# Mutations in a minibinder against bacterial GTP pyrophosphokinase

The target is a bacterial GTP pyrophosphokinase.

Target sequence: MDNHLLSHAIAIATESHKGQKDKYGQEYLHHPIRVMNMGRNLKERIVGILHDVVEDTEWTFEDLEKEGFSAEIIEAVRCITKTSDEEDYEEYVERCASNPIAVAVKIHDLTDNMDVRRMPCIGEKEVTRLRKYLKAYHRLMPLYMNH

Starting binder sequence: MSQAERNAKILRELHEAFKELLKTGKKQNPPFASFRKNLLDGFADAVRRLAKDSEAVKREGLEKLEELEAI

Predicted starting complex, target first:
């Protein structure tokens, strides 16, 4: 049963991200797969593979509910999903902080986004982005370790 | 500013950011052993790419890498 839900989440992420590229021209799906693989348990793995599905595709939280994911899983995905491109980043990080699964997945997400080896260029924009991620990481890490 | 100077500045900023991350992770081992390896490999990769045309920048970058490895 548990492995069925994870396999189903992987299938959804694969279809919904199909054709998307990251900012470096690689298939976007590689990112949520890496985030999933950092998951310490099944819930973190499921939320990890799904974490950008609503943010970056036409899928909705209602669609995920209809697919049979629990309210706990859907709430964690909601916490880690930005409400808009204009949402204040610190407010967003605090919403992640309110949910233990979202804390963990956001730490895994930040870890992947701070991997310099993925970046074709290392310039001032990348350093500025890393500094923003570092601040979020420091905010969430104490919660991650207590979970 | 020359390209070498820009690249040296970027390496110094990466060094400071990674130093903060490694100090945090060291306090909270073992969950971050693979993250530590990824950061060190990433910094080594940054030295190769940003310092390929400047021996001075490469030397500074390798010294900074050694500092990170000691954390």
């Amino acid at each position: 049963m548990d492995n069925h839900l994870l396999s189903h989440a992987i299938a959804i992420a694969t279809e919904s991200h199909k054709g998307q590229k990251d900012k470096y021209g690689q298939e976007y799906l590689h990112h949520p797969i890496r985030v999933m693989n950092m998951g310490r348990n099944l819930k973190e793995r499921i939320v990890g593979i799904l974490h950008d599905v609503v943010e970056d595709t036409e899928w909705t939280f209602e669609d995920l509910e209809k697919e049979g994911f629990s309210a706990e899983i859907i709430e964690a995905v909601r916490c880690i999903t930005k409400t808009s491109d204009e949402e204040d980043y610190e407010e967003y990080v605090e919403r992640c902080a309110s949910n233990p699964i979202a804390v963990a997945v956001k730490i895994h997400d930040l870890t992947d986004n701070m991997d310099v080896r993925r970046m074709p260029c290392i310039g001032e924009k990348e350093v500025t982005r890393l500094r923003k991620y570092l601040k979020a990481y420091h905010r969430l890490m104490p919660l991650y370790m207590n979970h | 500013m020359s390209q070498a100077e820009r690249n040296a500045k970027i390496l110094r900023e990466l060094h400071e950011a990674f130093k903060e991350l490694l100090k945090t992770g060291k306090k909270q081992n073992p969950p971050f052993a693979s993250f530590r390896k990824n950061l060190l490999d990433g910094f080594a990769d940054a030295v190769r790419r940003l310092a390929k045309d400047s021996e001075a920048v490469k030397r500074e970058g390798l010294e900074k890498l050694e500092e990170l490895e000691a954390i």

All structures and binding outcomes described here come from computation, not experiment.

## Trial 1: N38D

Asn38, in the binder's second helix, lies against target Arg117 and hydrogen-bonds to it. N38D scores above the starting design and becomes the template, the best design so far and the basis for further mutation. Asp38 forms a salt bridge with Arg117, a charge pairing that probably helps here, although contacts along the binder's first helix also rearrange.

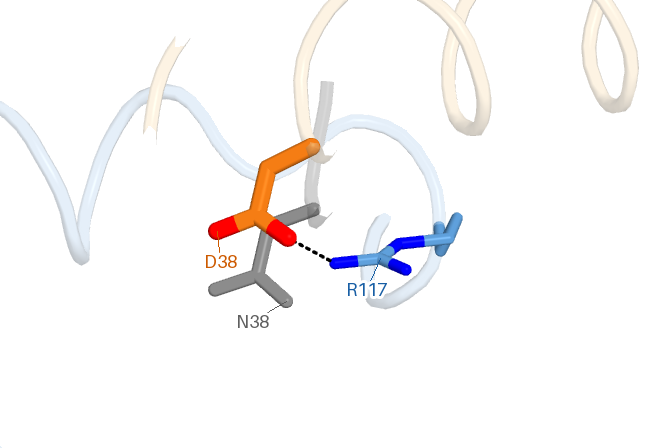
N38D beside target Arg117, with the old side chain in gray, the new one in orange and the target in blue. Here and below, any dashes link polar atoms that lie close in one sampled model; the text goes by what most predictions agree on, which may be fewer bonds.

## Trial 2: Q28Y

Gln28, at the end of the binder's first helix, has no stable contact with the target. Q28Y is predicted to bind worse, so the template stands. Tyr28 meets target Tyr137, Met141 and Met145, but the binder shifts, and its Lys9 and Ile10 lose contacts around target residues 122–124. Accommodating the ring may cost more than it returns in this setting.

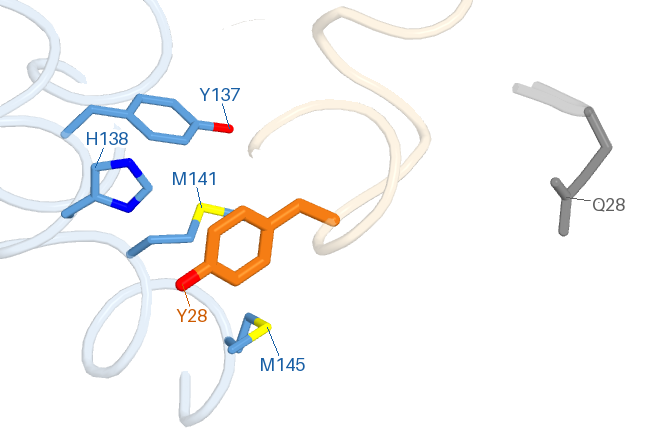
Q28Y near target Tyr137, His138, Met141 and Met145, with the old binder overlaid on the new pose.

## Trial 3: A17I

Ala17, in the binder's first helix, touches target Arg131. A17I brings a large predicted gain and is carried forward. Ile17 retains that contact and also reaches target Leu130 and Leu134. The larger, branched side chain probably fills hydrophobic space that a methyl group leaves open.

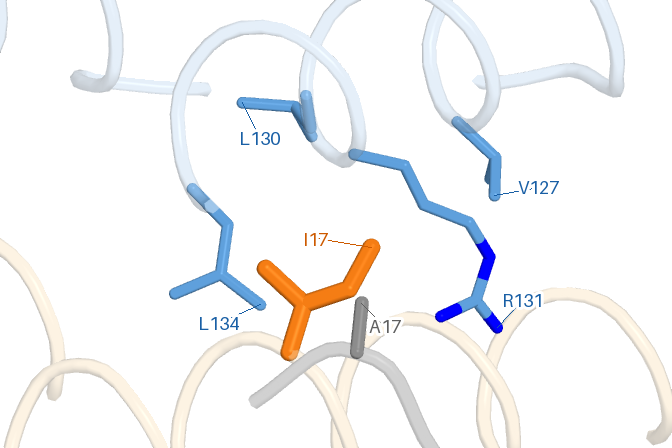
A17I with target Val127, Leu130, Arg131 and Leu134.

## Trial 4: L21Q

One helical turn along, binder Leu21 sits against target Met114, Leu134 and Tyr137. L21Q is predicted to be severely damaging and is discarded. Gln21 keeps only Met114, and binder Phe35 also loses target Tyr137. A polar amide seems poorly suited to this largely nonpolar patch, where burial would strip it of water with little compensation.

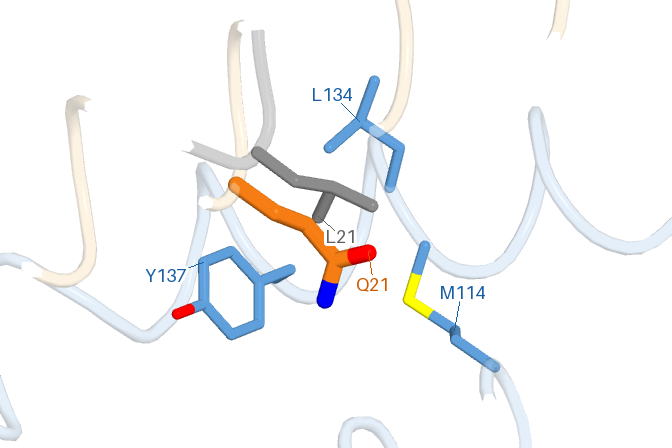
L21Q with target Met114, Leu134 and Tyr137.

## Trial 5: Q28Y and D38Q

Binder Gln28 now touches target Met141, while binder Asp38 pairs with target Arg117 but lies near the like-charged Asp115. Together, Q28Y and D38Q are predicted to be advantageous, and both enter the template.

Tyr28 rests on target Met141 and Pro142. Gln38 contacts target Asp115 and hydrogen-bonds to the backbone of Thr111. Added packing and relief of repulsion are both plausible causes, but neither mutation can be credited separately, and Q28Y alone is a predicted loss on the earlier template.

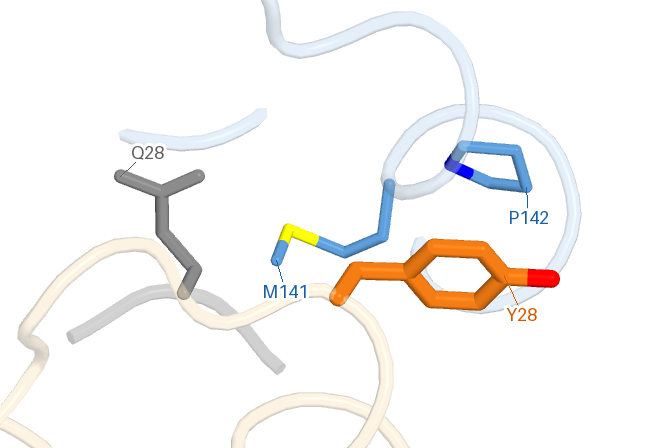
Q28Y near target Met141 and Pro142, with the old binder overlaid on the new pose.

## Trial 6: I17V and N29Q

Binder Ile17 contacts target Leu130, Arg131 and Leu134, whereas Asn29, in the binder's loop, has no consistent partner. The combination of I17V and N29Q scores below the template and is dropped. Val17 keeps the same neighbours and Gln29 gains none, while binder Glu13 loses target Val127. These contacts do not reveal which mutation is responsible.

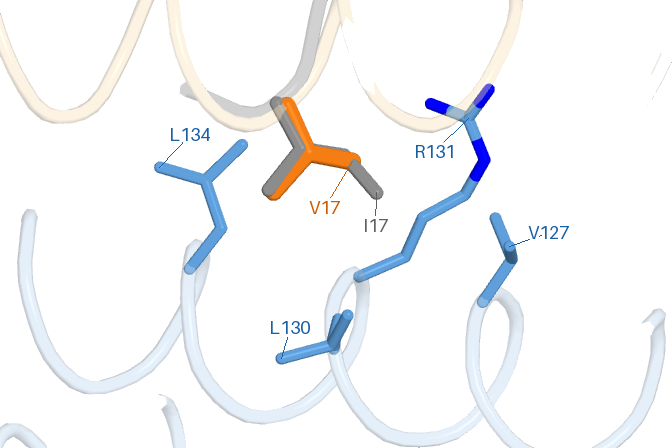
I17V with target Val127, Leu130, Arg131 and Leu134.

## Trial 7: P31D

Pro31, also in the binder's loop, makes no lasting target contact. With P31D, the design is predicted to bind better and becomes the template. Asp31 only grazes target Tyr144, but binder Asn29 gains a hydrogen bond to target Tyr137, and binder Phe35 reaches target Met114. The benefit may be indirect, with the loop settling differently once the rigid proline is gone.

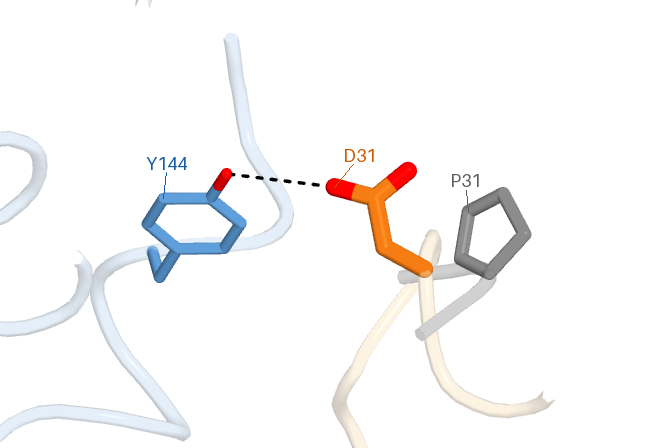
P31D beside target Tyr144.

## Trial 8: E13I

Glu13, in the binder's first helix, touches target Val127 and forms a salt bridge with Arg131. E13I scores level with the template and is not retained. Ile13 keeps the Val127 contact without the salt bridge, suggesting that this charge pair adds little or that hydrophobic packing offsets its loss.

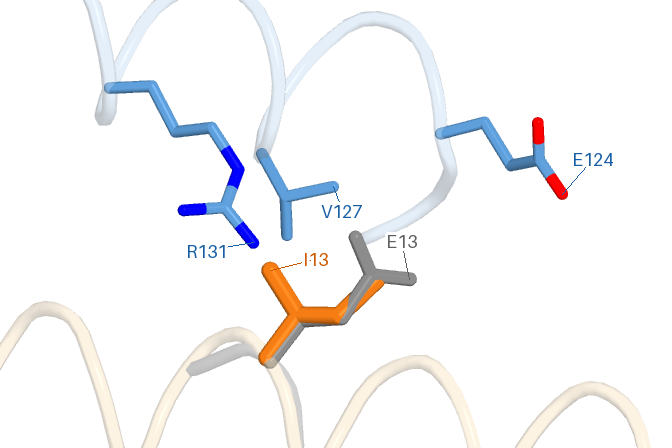
E13I with target Glu124, Val127 and Arg131.

## Trial 9: F18H and Q38M

Phe18, in the binder's first helix, lies on target Val116, and binder Gln38 engages target Asp115 and the Thr111 backbone. F18H with Q38M is predicted to be tolerated without gain, leaving the template unchanged. His18 scarcely reaches Val116, while Met38 contacts Thr111 and Asp115 without a hydrogen bond. Unless their effects cancel, neither the phenyl ring nor that bond appears essential.

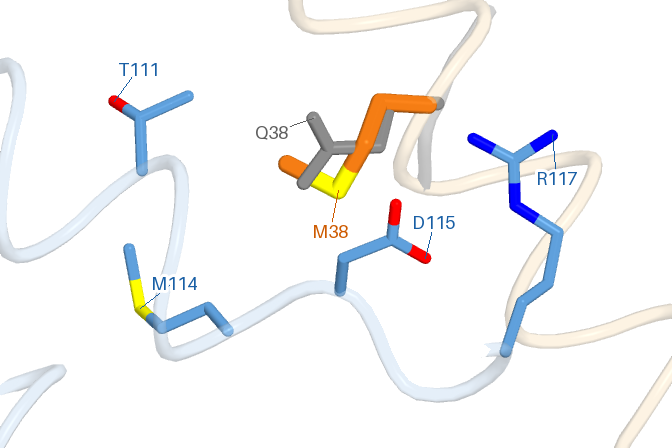
Q38M with target Thr111, Met114, Asp115 and Arg117.

## Trial 10: Y28M

Binder Tyr28 rests against target Met141 and Pro142. Y28M makes essentially no predicted difference, so tyrosine stays. Met28 holds both contacts and adds target Met145, which suggests that a flexible nonpolar chain covers this surface about as well as a ring.

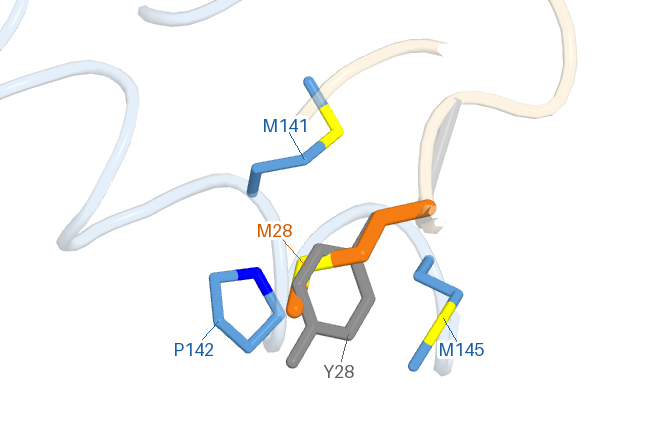
Y28M with target Met141, Pro142 and Met145.

## Trial 11: E13K

E13K reverses the charge of binder Glu13, the partner of target Val127 and Arg131. The variant is predicted to bind about as well as the template, which is kept. Lys13 stays on Val127 and forms a salt bridge with target Glu124 instead. With both an acid and a base nearby, the position seems to accept either charge.

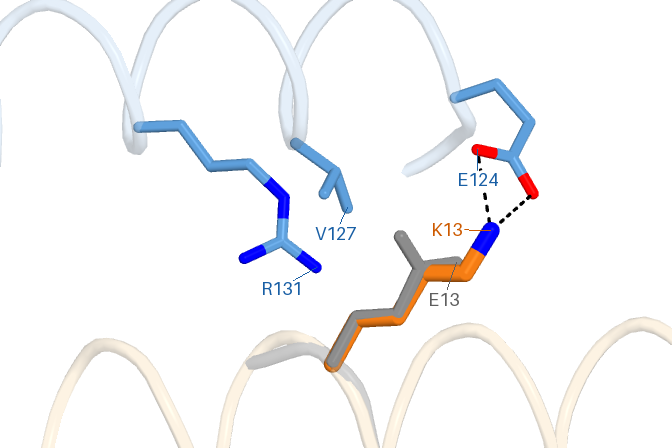
E13K with target Glu124, Val127 and Arg131.

## Trial 12: Q38N

Q38N shortens binder Gln38, which touches target Asp115 and hydrogen-bonds to the Thr111 backbone. The predicted effect is neutral, and glutamine remains. Asn38 loses both contacts and only brushes target Arg117, again implying that the backbone hydrogen bond contributes little.

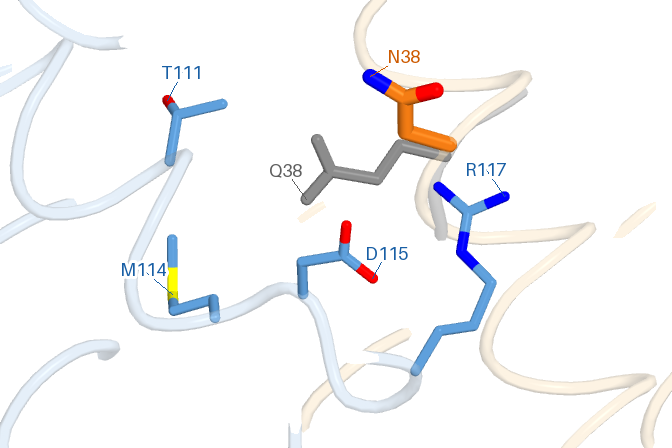
Q38N with target Thr111, Met114, Asp115 and Arg117.

## Trial 13: F35M

Phe35, in the binder's second helix, contacts target Thr111, Met114 and Tyr137. F35M scores on a par with the template and is not adopted. Met35 retains only Thr111. The contacts do not explain why this reduced packing carries no clear cost.

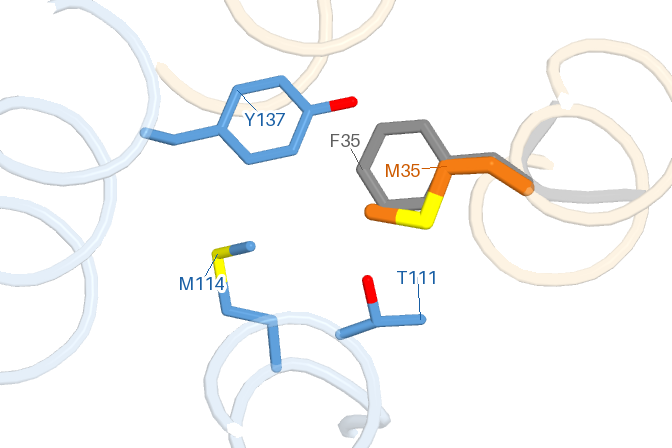
F35M with target Thr111, Met114 and Tyr137.

## Trial 14: I17V

I17V, now on its own, trims binder Ile17 where it meets target Leu130, Arg131 and Leu134. It yields neither a predicted gain nor a loss, and isoleucine stays. Val17 still reaches both leucines, which may be what matters most here. This casts suspicion on N29Q, or on the combination, in trial 6, although the template has since changed.

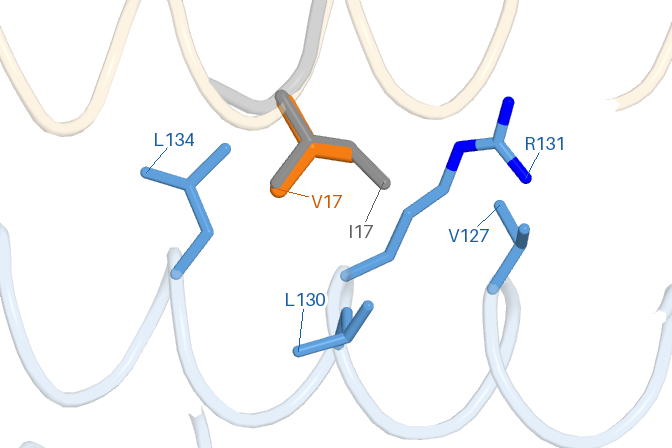
I17V beside target Val127, Leu130, Arg131 and Leu134.

## Trial 15: R49E

Arg49, in the binder's second helix, lies on target Ile122 and hydrogen-bonds to the backbone of Val116, Met119 and Pro120. R49E scores about the same as the template and is set aside. Glu49 has only a marginal contact with Pro120, and binder Asp41 loses its salt bridge to target Arg117. Nothing in the contacts clearly accounts for this tolerance.

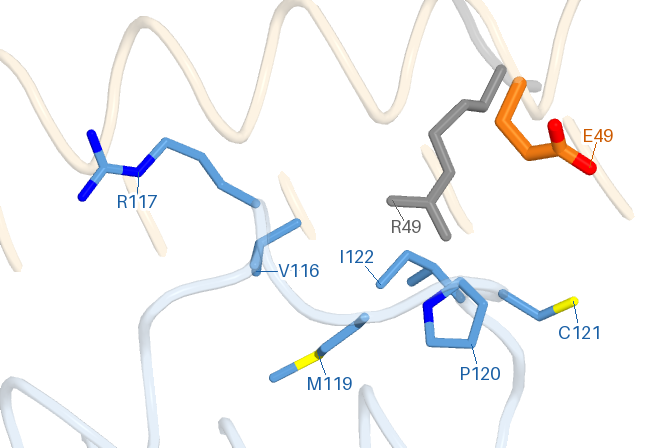
R49E with target Val116, Arg117 and Met119 through Ile122.

## Trial 16: K9N

Lys9, in the binder's first helix, has no persistent target contact in this template. K9N leaves predicted binding essentially unchanged and is not carried forward. Asn9 is likewise unengaged, the likely reason for the flat result.

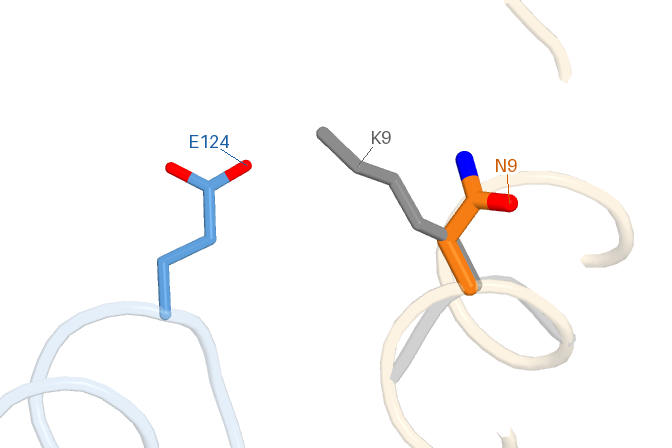
K9N with target Glu124.

## Trial 17: E20R

Glu20, in the binder's first helix, leans on target Leu134. E20R is predicted to be tolerated but no better, so the template stands. Arg20 keeps Leu134 and adds target His138. The contact probably relies on the aliphatic part of either side chain more than on its charge.

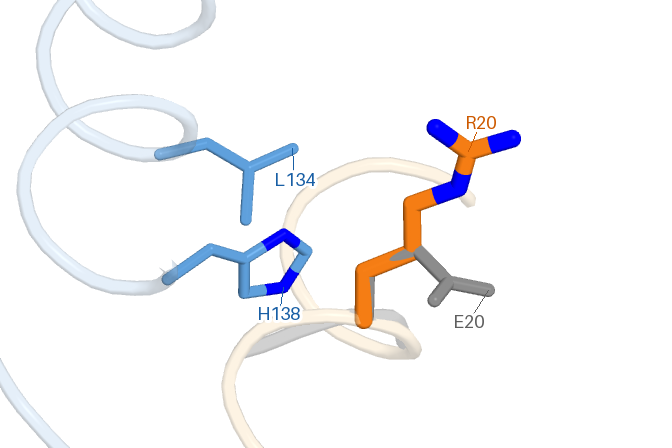
E20R with target Leu134 and His138.

## Trial 18: R49Y

R49Y replaces binder Arg49, with its backbone hydrogen bonds and its contact with target Ile122. The variant scores even with the template, and arginine is retained. Tyr49 lies against target Cys121 and Ile122 without those bonds. Ring packing could compensate, but since glutamate is also tolerated, the position more likely contributes little.

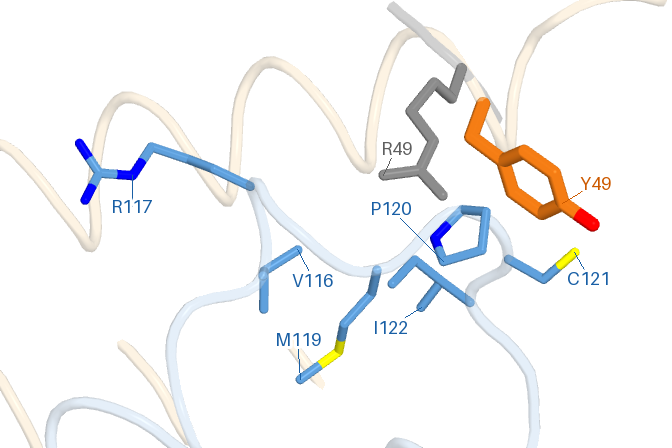
R49Y with target Val116, Arg117 and Met119 through Ile122.

## Trial 19: E13M and T24I

Binder Glu13 engages target Val127 and Arg131. Farther along the same helix, Thr24 touches target Tyr137, His138 and Met141 and hydrogen-bonds to His138. E13M with T24I is predicted to be neutral, and neither is kept. Both new side chains retain their neighbours while giving up the polar interactions, suggesting that nonpolar packing can stand in for them.

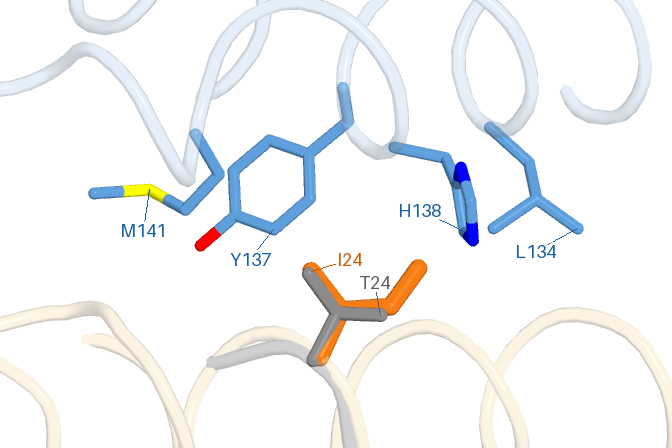
T24I with target Leu134, Tyr137, His138 and Met141.

## Final design: A17I, Q28Y, P31D and N38Q

The best design is the template established in trial 7. It is predicted to bind far better than the start, with a confidently modelled interface.

Final binder sequence: MSQAERNAKILRELHEIFKELLKTGKKYNPDFASFRKQLLDGFADAVRRLAKDSEAVKREGLEKLEELEAI

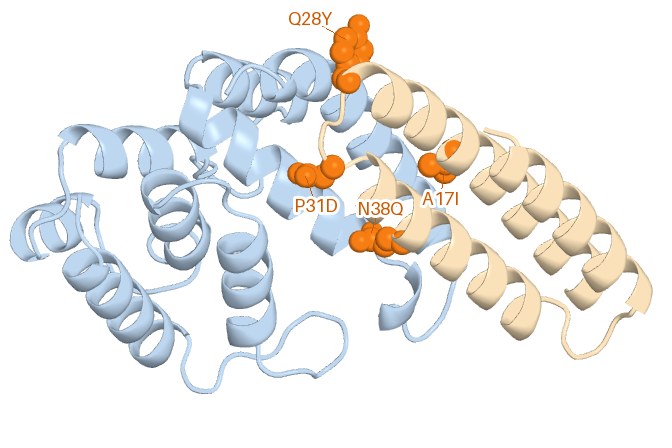
The final complex, with the target in pale blue, the binder in pale orange and side chains that differ from the start as orange spheres.

## What the predictions favor

Above all, the predictions favor a hydrophobic face on the binder's first helix, set against target Met114, Leu130, Leu134 and Tyr137. Binder position 17 does best with a branched nonpolar side chain, isoleucine or valine, and position 21 with leucine. In the binder's loop, aspartate is preferred to proline at 31. Binder Tyr28 and Gln38 are favored as a pair over Gln28 and Asp38, though methionine also serves at 28 and other uncharged residues at 38.

Binder positions 9, 13, 20 and 49 accept changes in charge, and 35 accepts methionine, so a modelled contact does not by itself make a residue important. The predictions argue against alanine at 17, against a polar residue such as glutamine at 21 and, less certainly, against lengthening binder Asn29 to glutamine.